# Mutating a minibinder against HxlR

The target is the HTH-type transcriptional activator HxlR from Enterobacterales.

Target sequence: MELSDEQKEKFAAICSALSDEDDGLKREVLTHTGNRWSLSIIYALGTRGPLRHAELGRALAGVTQRMLTRTLRHLERDGLISRHDYQQKYPHPHVEYQLTPIGEGILLNMLPMWEWILSNAAAIRDSRERFGND

Starting binder sequence: MKNMTIQEQVDVIMGDSKIQDFVKWIDQNGPEGKDDPEYKKLYKNFEAYKEYLSDDDFEEVFKILQE

Structure prediction before any mutation:
Amino acid sequence: MELSDEQKEKFAAICSALSDEDDGLKREVLTHTGNRWSLSIIYALGTRGPLRHAELGRALAGVTQRMLTRTLRHLERDGLISRHDYQQKYPHPHVEYQLTPIGEGILLNMLPMWEWILSNAAAIRDSRERFGND
Amino acid sequence: MKNMTIQEQVDVIMGDSKIQDFVKWIDQNGPEGKDDPEYKKLYKNFEAYKEYLSDDDFEEVFKILQE
């Protein structure tokens, strides 16, 4: 395989940008695309629109309240989702979440990567088995 | 709320920002922090739901929030 000059320039720019970053922001944002709960939340919001905390909990089979709260907090911190507190009075609270334009961008851009991973999953599994770690 | 299932009660309560803060605190600090003033403040927000729940439901909901 031989990369084009344009591809080489793009990869060099990416590597340079990752080397210049001292807080790991770009890598941390990328981890959401491989985190089971983050991916499921992004997908649910992208396909269904704004959802309440409870609706997300039901969409994420097996998630605990602690894990859902943690995951939502991290996605909100990174600007992938926005949280809207409608400030309804006790005992009728109403918080909703929705995907931001940044979150929409990640959803759309992670699709081809996951399609490639799924297409190659068997080959990767076979490679692991042949490696022979016990 | 007393006519709801446990999960329906949790669903309602977790829509409350103050309860989300309580769950976040428990997640970060564990149940061993119950003597901390911040825990006590956040617990009072959860305790306010006690009048809308049976005693048994209140305890079961509390158990779920800590899972």
């Amino acid at each position: 395989m031989e990369l084009s000059d344009e591809q080489k320039e793009k990869f060099a720019a990416i590597c340079s940008a990752l080397s210049d970053e001292d807080d790991g922001l770009k890598r941390e944002v990328l981890t959401h695309t491989g985190n089971r709960w983050s991916l499921s939340i992004i997908y649910a919001l992208g396909t269904r629109g704004p959802l309440r905390h409870a609706e997300l909990g039901r969409a994420l089979a097996g998630v605990t309240q602690r894990m859902l709260t943690r995951t939502l907090r991290h996605l909100e911190r990174d600007g992938l989702i926005s949280r809207h507190d409608y400030q309804q009075k006790y005992p009728h609270p109403h918080v909703e979440y929705q995907l931001t334009p940044i979150g929409e961008g990640i959803l759309l851009n992670m699709l081809p990567m996951w399609e490639w991973i799924l297409s190659n999953a068997a080959a990767i599994r076979d490679s692991r088995e042949r490696f022979g770690n016990d | 709320m007393k006519n709801m299932t446990i999960q329906e009660q949790v669903d309602v309560i977790m829509g409350d920002s103050k309860i989300q803060d309580f769950v976040k605190w428990i997640d970060q600090n564990g149940p061993e922090g119950k003597d901390d003033p911040e825990y006590k403040k956040l617990y009072k927000n959860f305790e306010a739901y006690k009048e809308y729940l049976s005693d048994d439901d209140f305890e079961e909901v509390f158990k779920i929030l800590q899972e």

All structures, gains, losses and neutral effects described here are computed, not measured.

1. For the Q20W variant, the interface is predicted to bind worse than that of the starting design, which serves as the reference until a variant surpasses it. In the binder's second helix, Q20 hydrogen-bonds to target H53, R83 and Y97. Tryptophan probably cannot reproduce the amide's bonding in this polar site, and the variant has no reliable modelled pose.

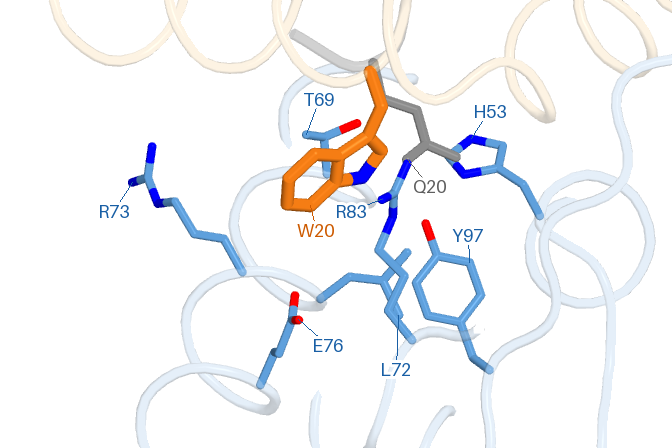
Q20W, with the old side chain gray, the new one orange and target residues blue, including H53, R83 and Y97. Each close-up shows one of several predicted models, with close polar atoms joined by dashes; a bond that most other predictions lack is treated as absent in the text.

2. The Q20K/N45F variant is expected to bind less tightly than the reference. Lysine brings a positive charge toward target R83 and cannot accept hydrogen bonds, while phenylalanine replaces a third-helix residue that only grazes target Y90. The bound arrangement is uncertain, and either mutation could be responsible.

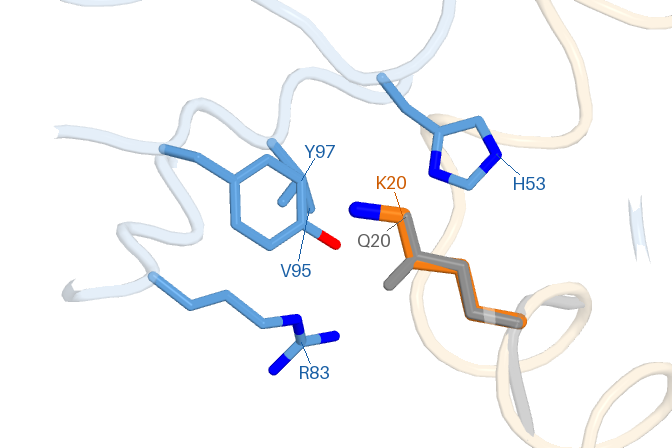
Q20K overlaid on the reference pose, with target H53, R83, V95 and Y97.

3. The Y52M variant is predicted to bind less avidly than the reference. Binder Y52, in the third helix, rests against Y90 and P91 in a target loop. A flat ring may suit these cyclic side chains better than flexible methionine does, though no dependable pose emerges to confirm it.

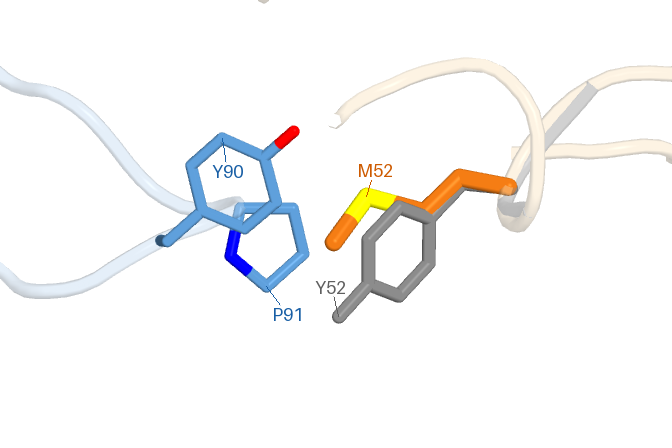
Y52M overlaid on the reference pose, with target Y90 and P91.

4. In terms of modelled binding, L65A makes the binder inferior to the reference. L65, in the binder's fourth helix, only brushes target Q65 and R66, so direct contacts explain little. The variant cannot be placed with confidence; perhaps the leucine supports the binder's own fold.

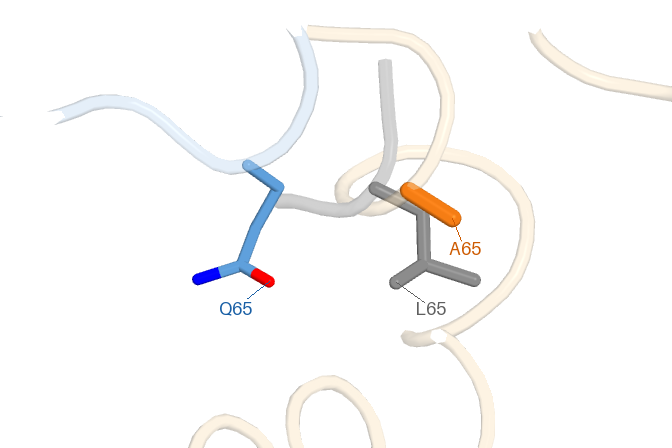
L65A beside target Q65.

5. Predicted affinity for V10L/Q20M is compromised relative to the reference. Binder V10, in the first helix, lies against target Q65, where leucine would add bulk. Methionine keeps roughly the length of binder Q20 but lacks its amide, a plausible cost, although the pose is unresolved and the two effects cannot be separated.

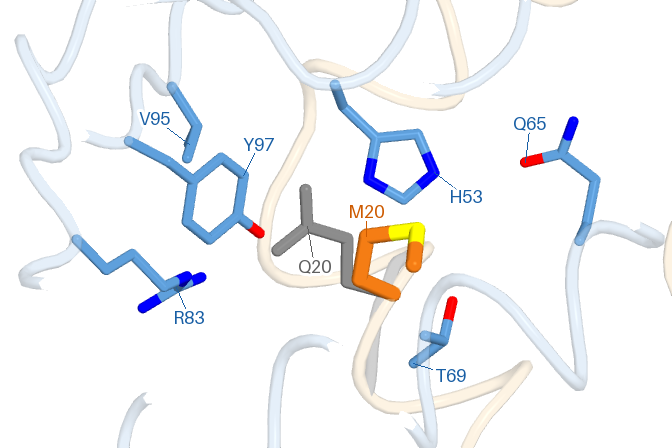
Q20M overlaid on the reference pose, with target residues including H53, R83 and Y97.

6. Versus the reference, V23L/L65E is computed to bind worse. Binder V23, in the second helix, nestles against target R66 and T69. Leucine may crowd that spot, or a charge at binder position 65 may unsettle the fold despite the nearby target R66. Without a trustworthy pose, both remain guesses.

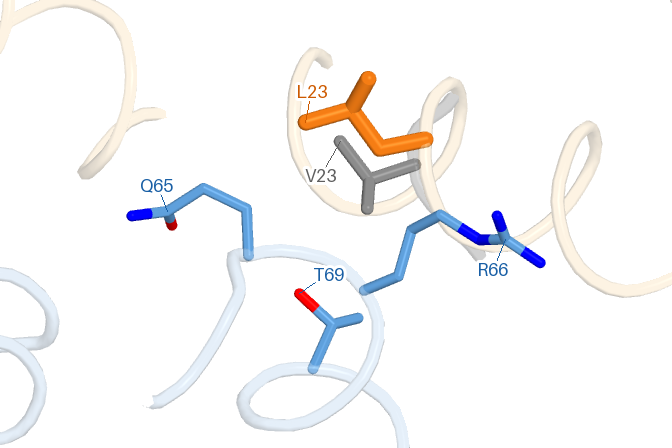
V23L overlaid on the reference pose, with target Q65, R66 and T69.

7. For the Q7L/E67A variant, the interface is predicted to bind far better, making this the new reference. In the binder's first helix, Q7 skims target Q65, whereas L7 makes no lasting contact. The binder's last residue touches target T64 and R66 lightly both before and after. Elsewhere, binder M1 settles against target Y90, while binder A48 and Y52 lose their packing with target Y90 and P91, respectively. These contacts do not explain so large a gain, and neither mutation can be credited alone.

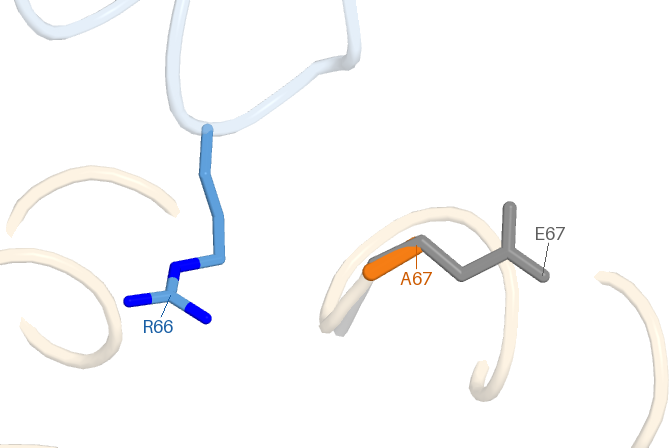
E67A beside target R66.

8. The S17V/Q20Y variant is expected to bind far less tightly than the new reference. Binder S17, in the second helix, hydrogen-bonds to target D85, which valine's side chain cannot do. Tyrosine meanwhile puts a large ring in place of the binder's Q20 amide. No convincing pose is found, possibly because neighbouring polar anchors are disturbed together.

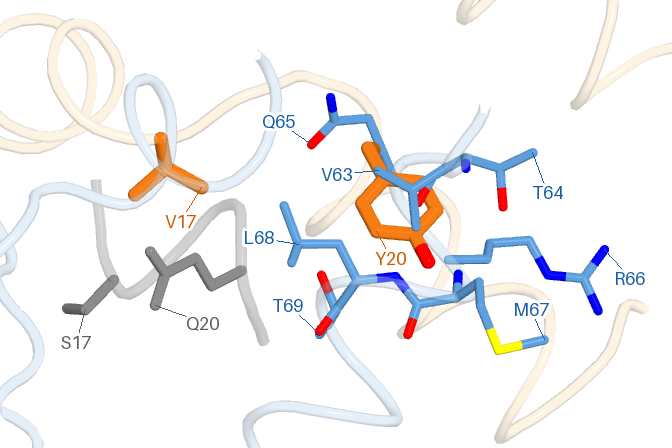
S17V/Q20Y overlaid on the reference pose, with target residues V63 through T69.

9. The M14N/S17Y variant is predicted to bind far less avidly than the reference. Binder M14, in the first helix, fits against target H53 and Q65. Asparagine offers less nonpolar surface there, and tyrosine is probably too long to mimic serine's bond to target D85. The variant's own contacts cannot be assigned reliably.

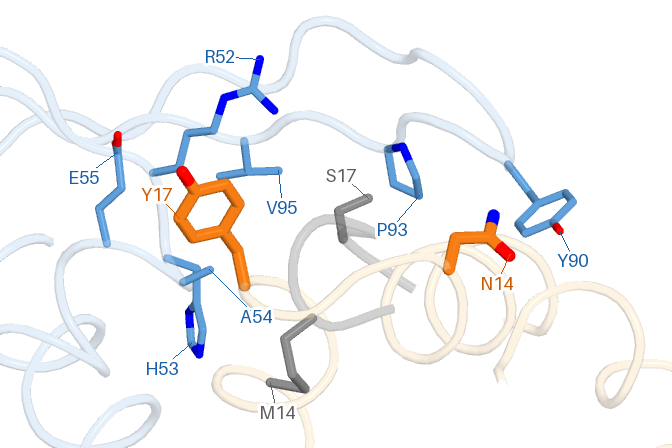
M14N/S17Y overlaid on the reference pose, with target residues including H53, A54, P93 and V95.

10. In terms of modelled binding, K24Y makes the binder superior to the reference, and it is carried forward with Q7L/E67A. In the binder's second helix, K24 leans on target R73, whereas Y24 covers both R70 and R73. A neutral aromatic ring plausibly suits these arginines better than another positive charge. Binder D21 also gains salt bridges to target R73 and R83, and binder A48 a backbone hydrogen bond to target Y90. Binder M1 loses its packing with Y90, and binder G15 its backbone bond to target H94.

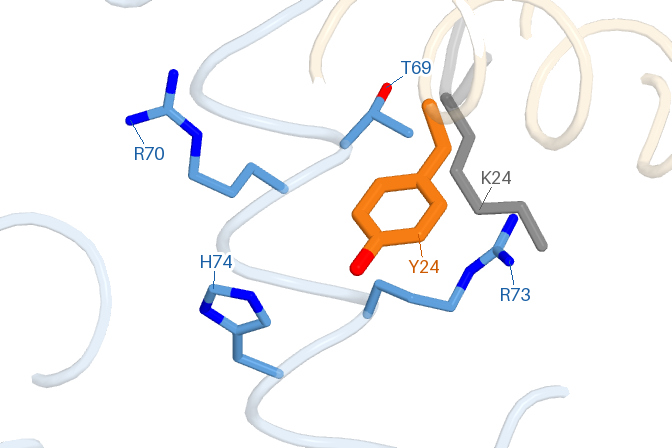
K24Y with target T69, R70, R73 and H74.

11. Predicted affinity for M14H/A67V is severely compromised relative to the reference. Binder H14 retains methionine's contacts with target H53 and Q65 and adds hydrogen bonds to Q65 and T69. Binder V67 gains a backbone hydrogen bond to target T64, and binder Q20 now presses against target H53. However, the backbone bonds from binder G15 to target V95 and from binder Y49 to target Y90 disappear. The new bonds may come at the price of poorer seating overall.

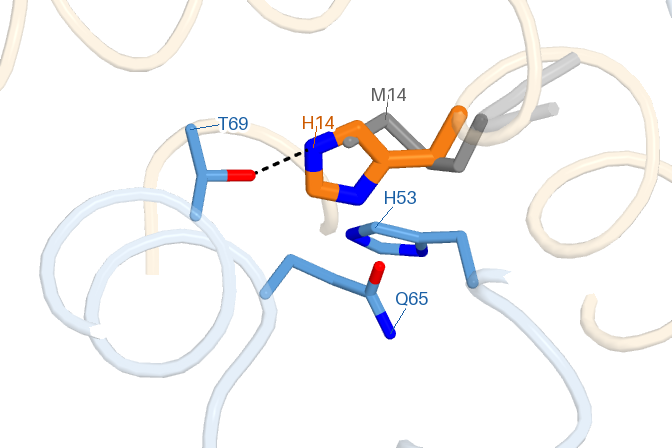
M14H with target H53, Q65 and T69.

12. Versus the reference, Q20A is computed to bind worse. Binder Q20 here hydrogen-bonds to target R83 and Y97, while alanine makes only glancing contact with target T69 and R73. Since both a small and a large replacement fare worse on their own, glutamine's reach and polar tip probably matter more than size alone.

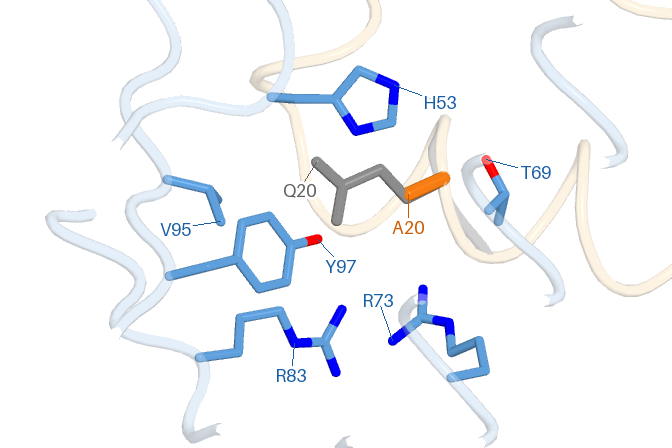
Q20A with target residues including T69, R73, R83 and Y97.

13. For the S17Y/Y49W variant, the interface is predicted to bind far worse than the reference's. Binder Y49, in the third helix, sits against target Y90 and P91 and has a backbone hydrogen bond to Y90. Tryptophan might disrupt that fit, but the variant also gives up the serine that bonds to target D85. Its placement is uncertain, so the cause stays open.

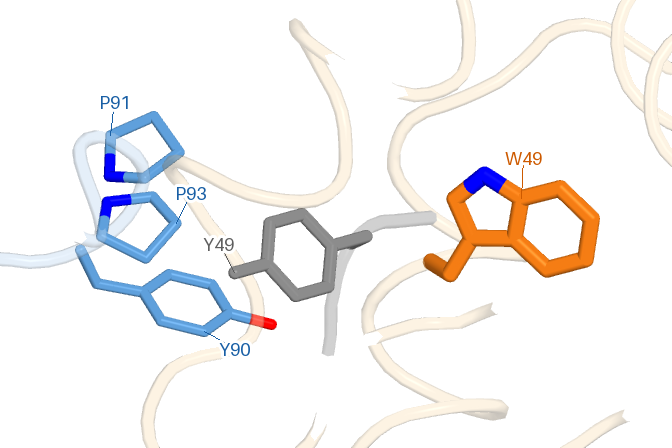
Y49W overlaid on the reference pose, with target Y90, P91 and P93.

14. The A48K/A67E variant is expected to bind about as tightly as the reference and is not kept. In the binder's third helix, K48 preserves alanine's packing and backbone hydrogen bond with target Y90. Binder E67, like A67, scarcely reaches target T64 and R66. Restoring glutamate at no evident cost hints that the binder's last position is tolerant, though the two mutations could offset each other.

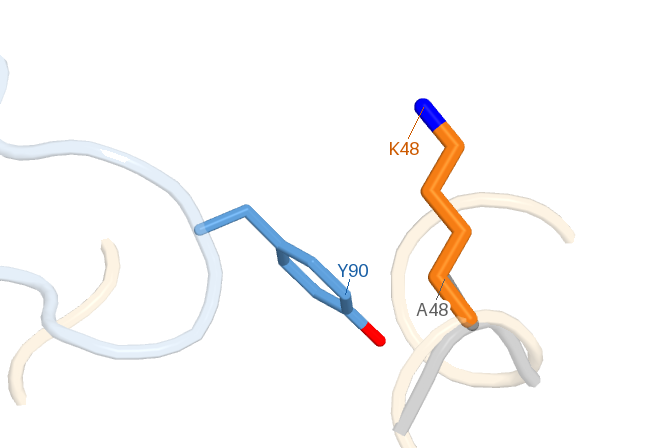
A48K beside target Y90.

15. The A48F/Q66K variant is predicted to bind more avidly than the reference and replaces it. Binder F48 only grazes target Y90, giving up alanine's packing and backbone bond, while K66 in the binder's fourth helix keeps glutamine's backbone bond to target R66. Binder M1 gains packing and a backbone bond with target Y90, and binder V12 meets target P93. Binder D21 loses its salt bridge to target R83, and binder Y49 loses its bond to Y90 and packing with P91. The gain may reflect a rearranged grip on this target loop, but neither mutation's own contacts explain it.

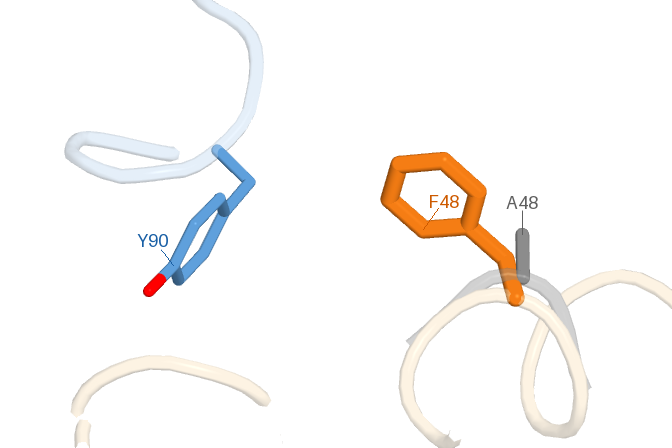
A48F beside target Y90.

16. In terms of modelled binding, M14N/S17D makes the binder far inferior to the reference. Binder N14 still lies against target H53 and adds a hydrogen bond to target Q65. Binder D17 forms a salt bridge with target R83 but places a negative charge beside target D85, serine's former partner. Binder Q20 switches from target R83 and Y97 to H53 and T69, and binder V10 loses its packing with target Q65. Charge repulsion and the redirected glutamine may outweigh the additions.

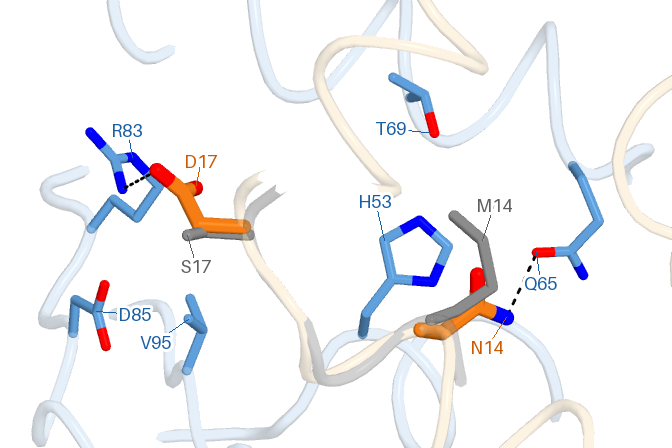
M14N/S17D with target residues including H53, Q65, R83 and D85.

17. Predicted affinity for D11Y is compromised relative to the reference. Binder D11, in the first helix, rests on target A54 and forms a salt bridge with target R58. Tyrosine keeps the A54 contact, adds packing with target G57, and hydrogen-bonds to the G57 backbone and target Q65. Binder V12 shifts from target P93 to Y90, and binder V23 loses its packing with target T69. The charge pair seems to be worth more than what replaces it.

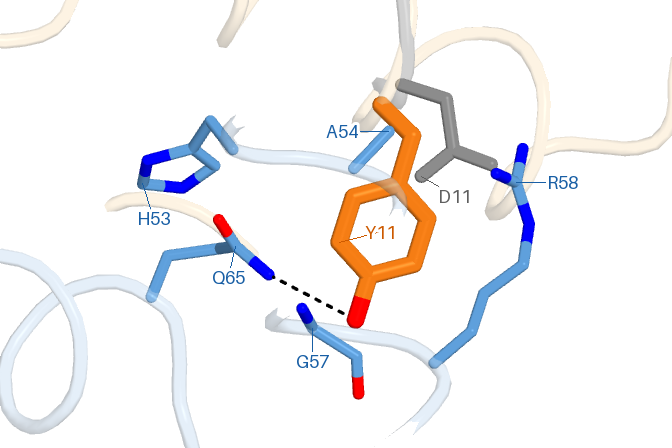
D11Y with target H53, A54, G57, R58 and Q65.

The best design overall is variant 15, which carries Q7L/K24Y/A48F/Q66K/E67A. It is predicted to bind far better than the starting design, and its interface is modelled with confidence.

Final binder sequence: MKNMTILEQVDVIMGDSKIQDFVYWIDQNGPEGKDDPEYKKLYKNFEFYKEYLSDDDFEEVFKILKA

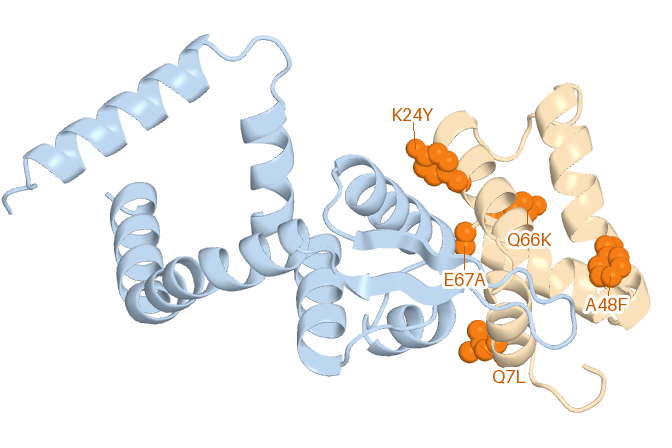
The final complex, with the target pale blue, the binder pale orange and the side chains that differ from the start as orange spheres.

The predictions favor a binder that meets the target's strands with well-matched polar groups. A small hydroxyl at binder S17 serves target D85, an amide at binder Q20 serves target R83 and Y97, and the backbone of binder G15 pairs with target H94 and V95. Facing the arginines of the target's helices, they favor acidic or aromatic side chains: binder D11 with target R58, D21 with R73, D27 with R66 and R70, and Y24 across R70 and R73.

Nonpolar packing completes the modelled interface. Binder V10, M14 and V23 lie against target Q65, H53 and the Q65/R66/T69 patch, respectively. Binder M1 and the aromatic Y49 and Y52 gather around target Y90, while binder V12 and D16 meet target P93. Binder position 66 holds a backbone bond to target R66 with either glutamine or lysine, and binder positions 48 and 67 appear to accept varied side chains.

The predictions argue against replacing binder Q20, D11 or Y52, or trimming L65 to alanine. They also disfavor changes at binder M14 and S17, especially an acid next to target D85, though those positions are tested only in double mutants. Added hydrogen bonds are a poor guide here when they come at the expense of an existing salt bridge, backbone pairing or well-placed amide.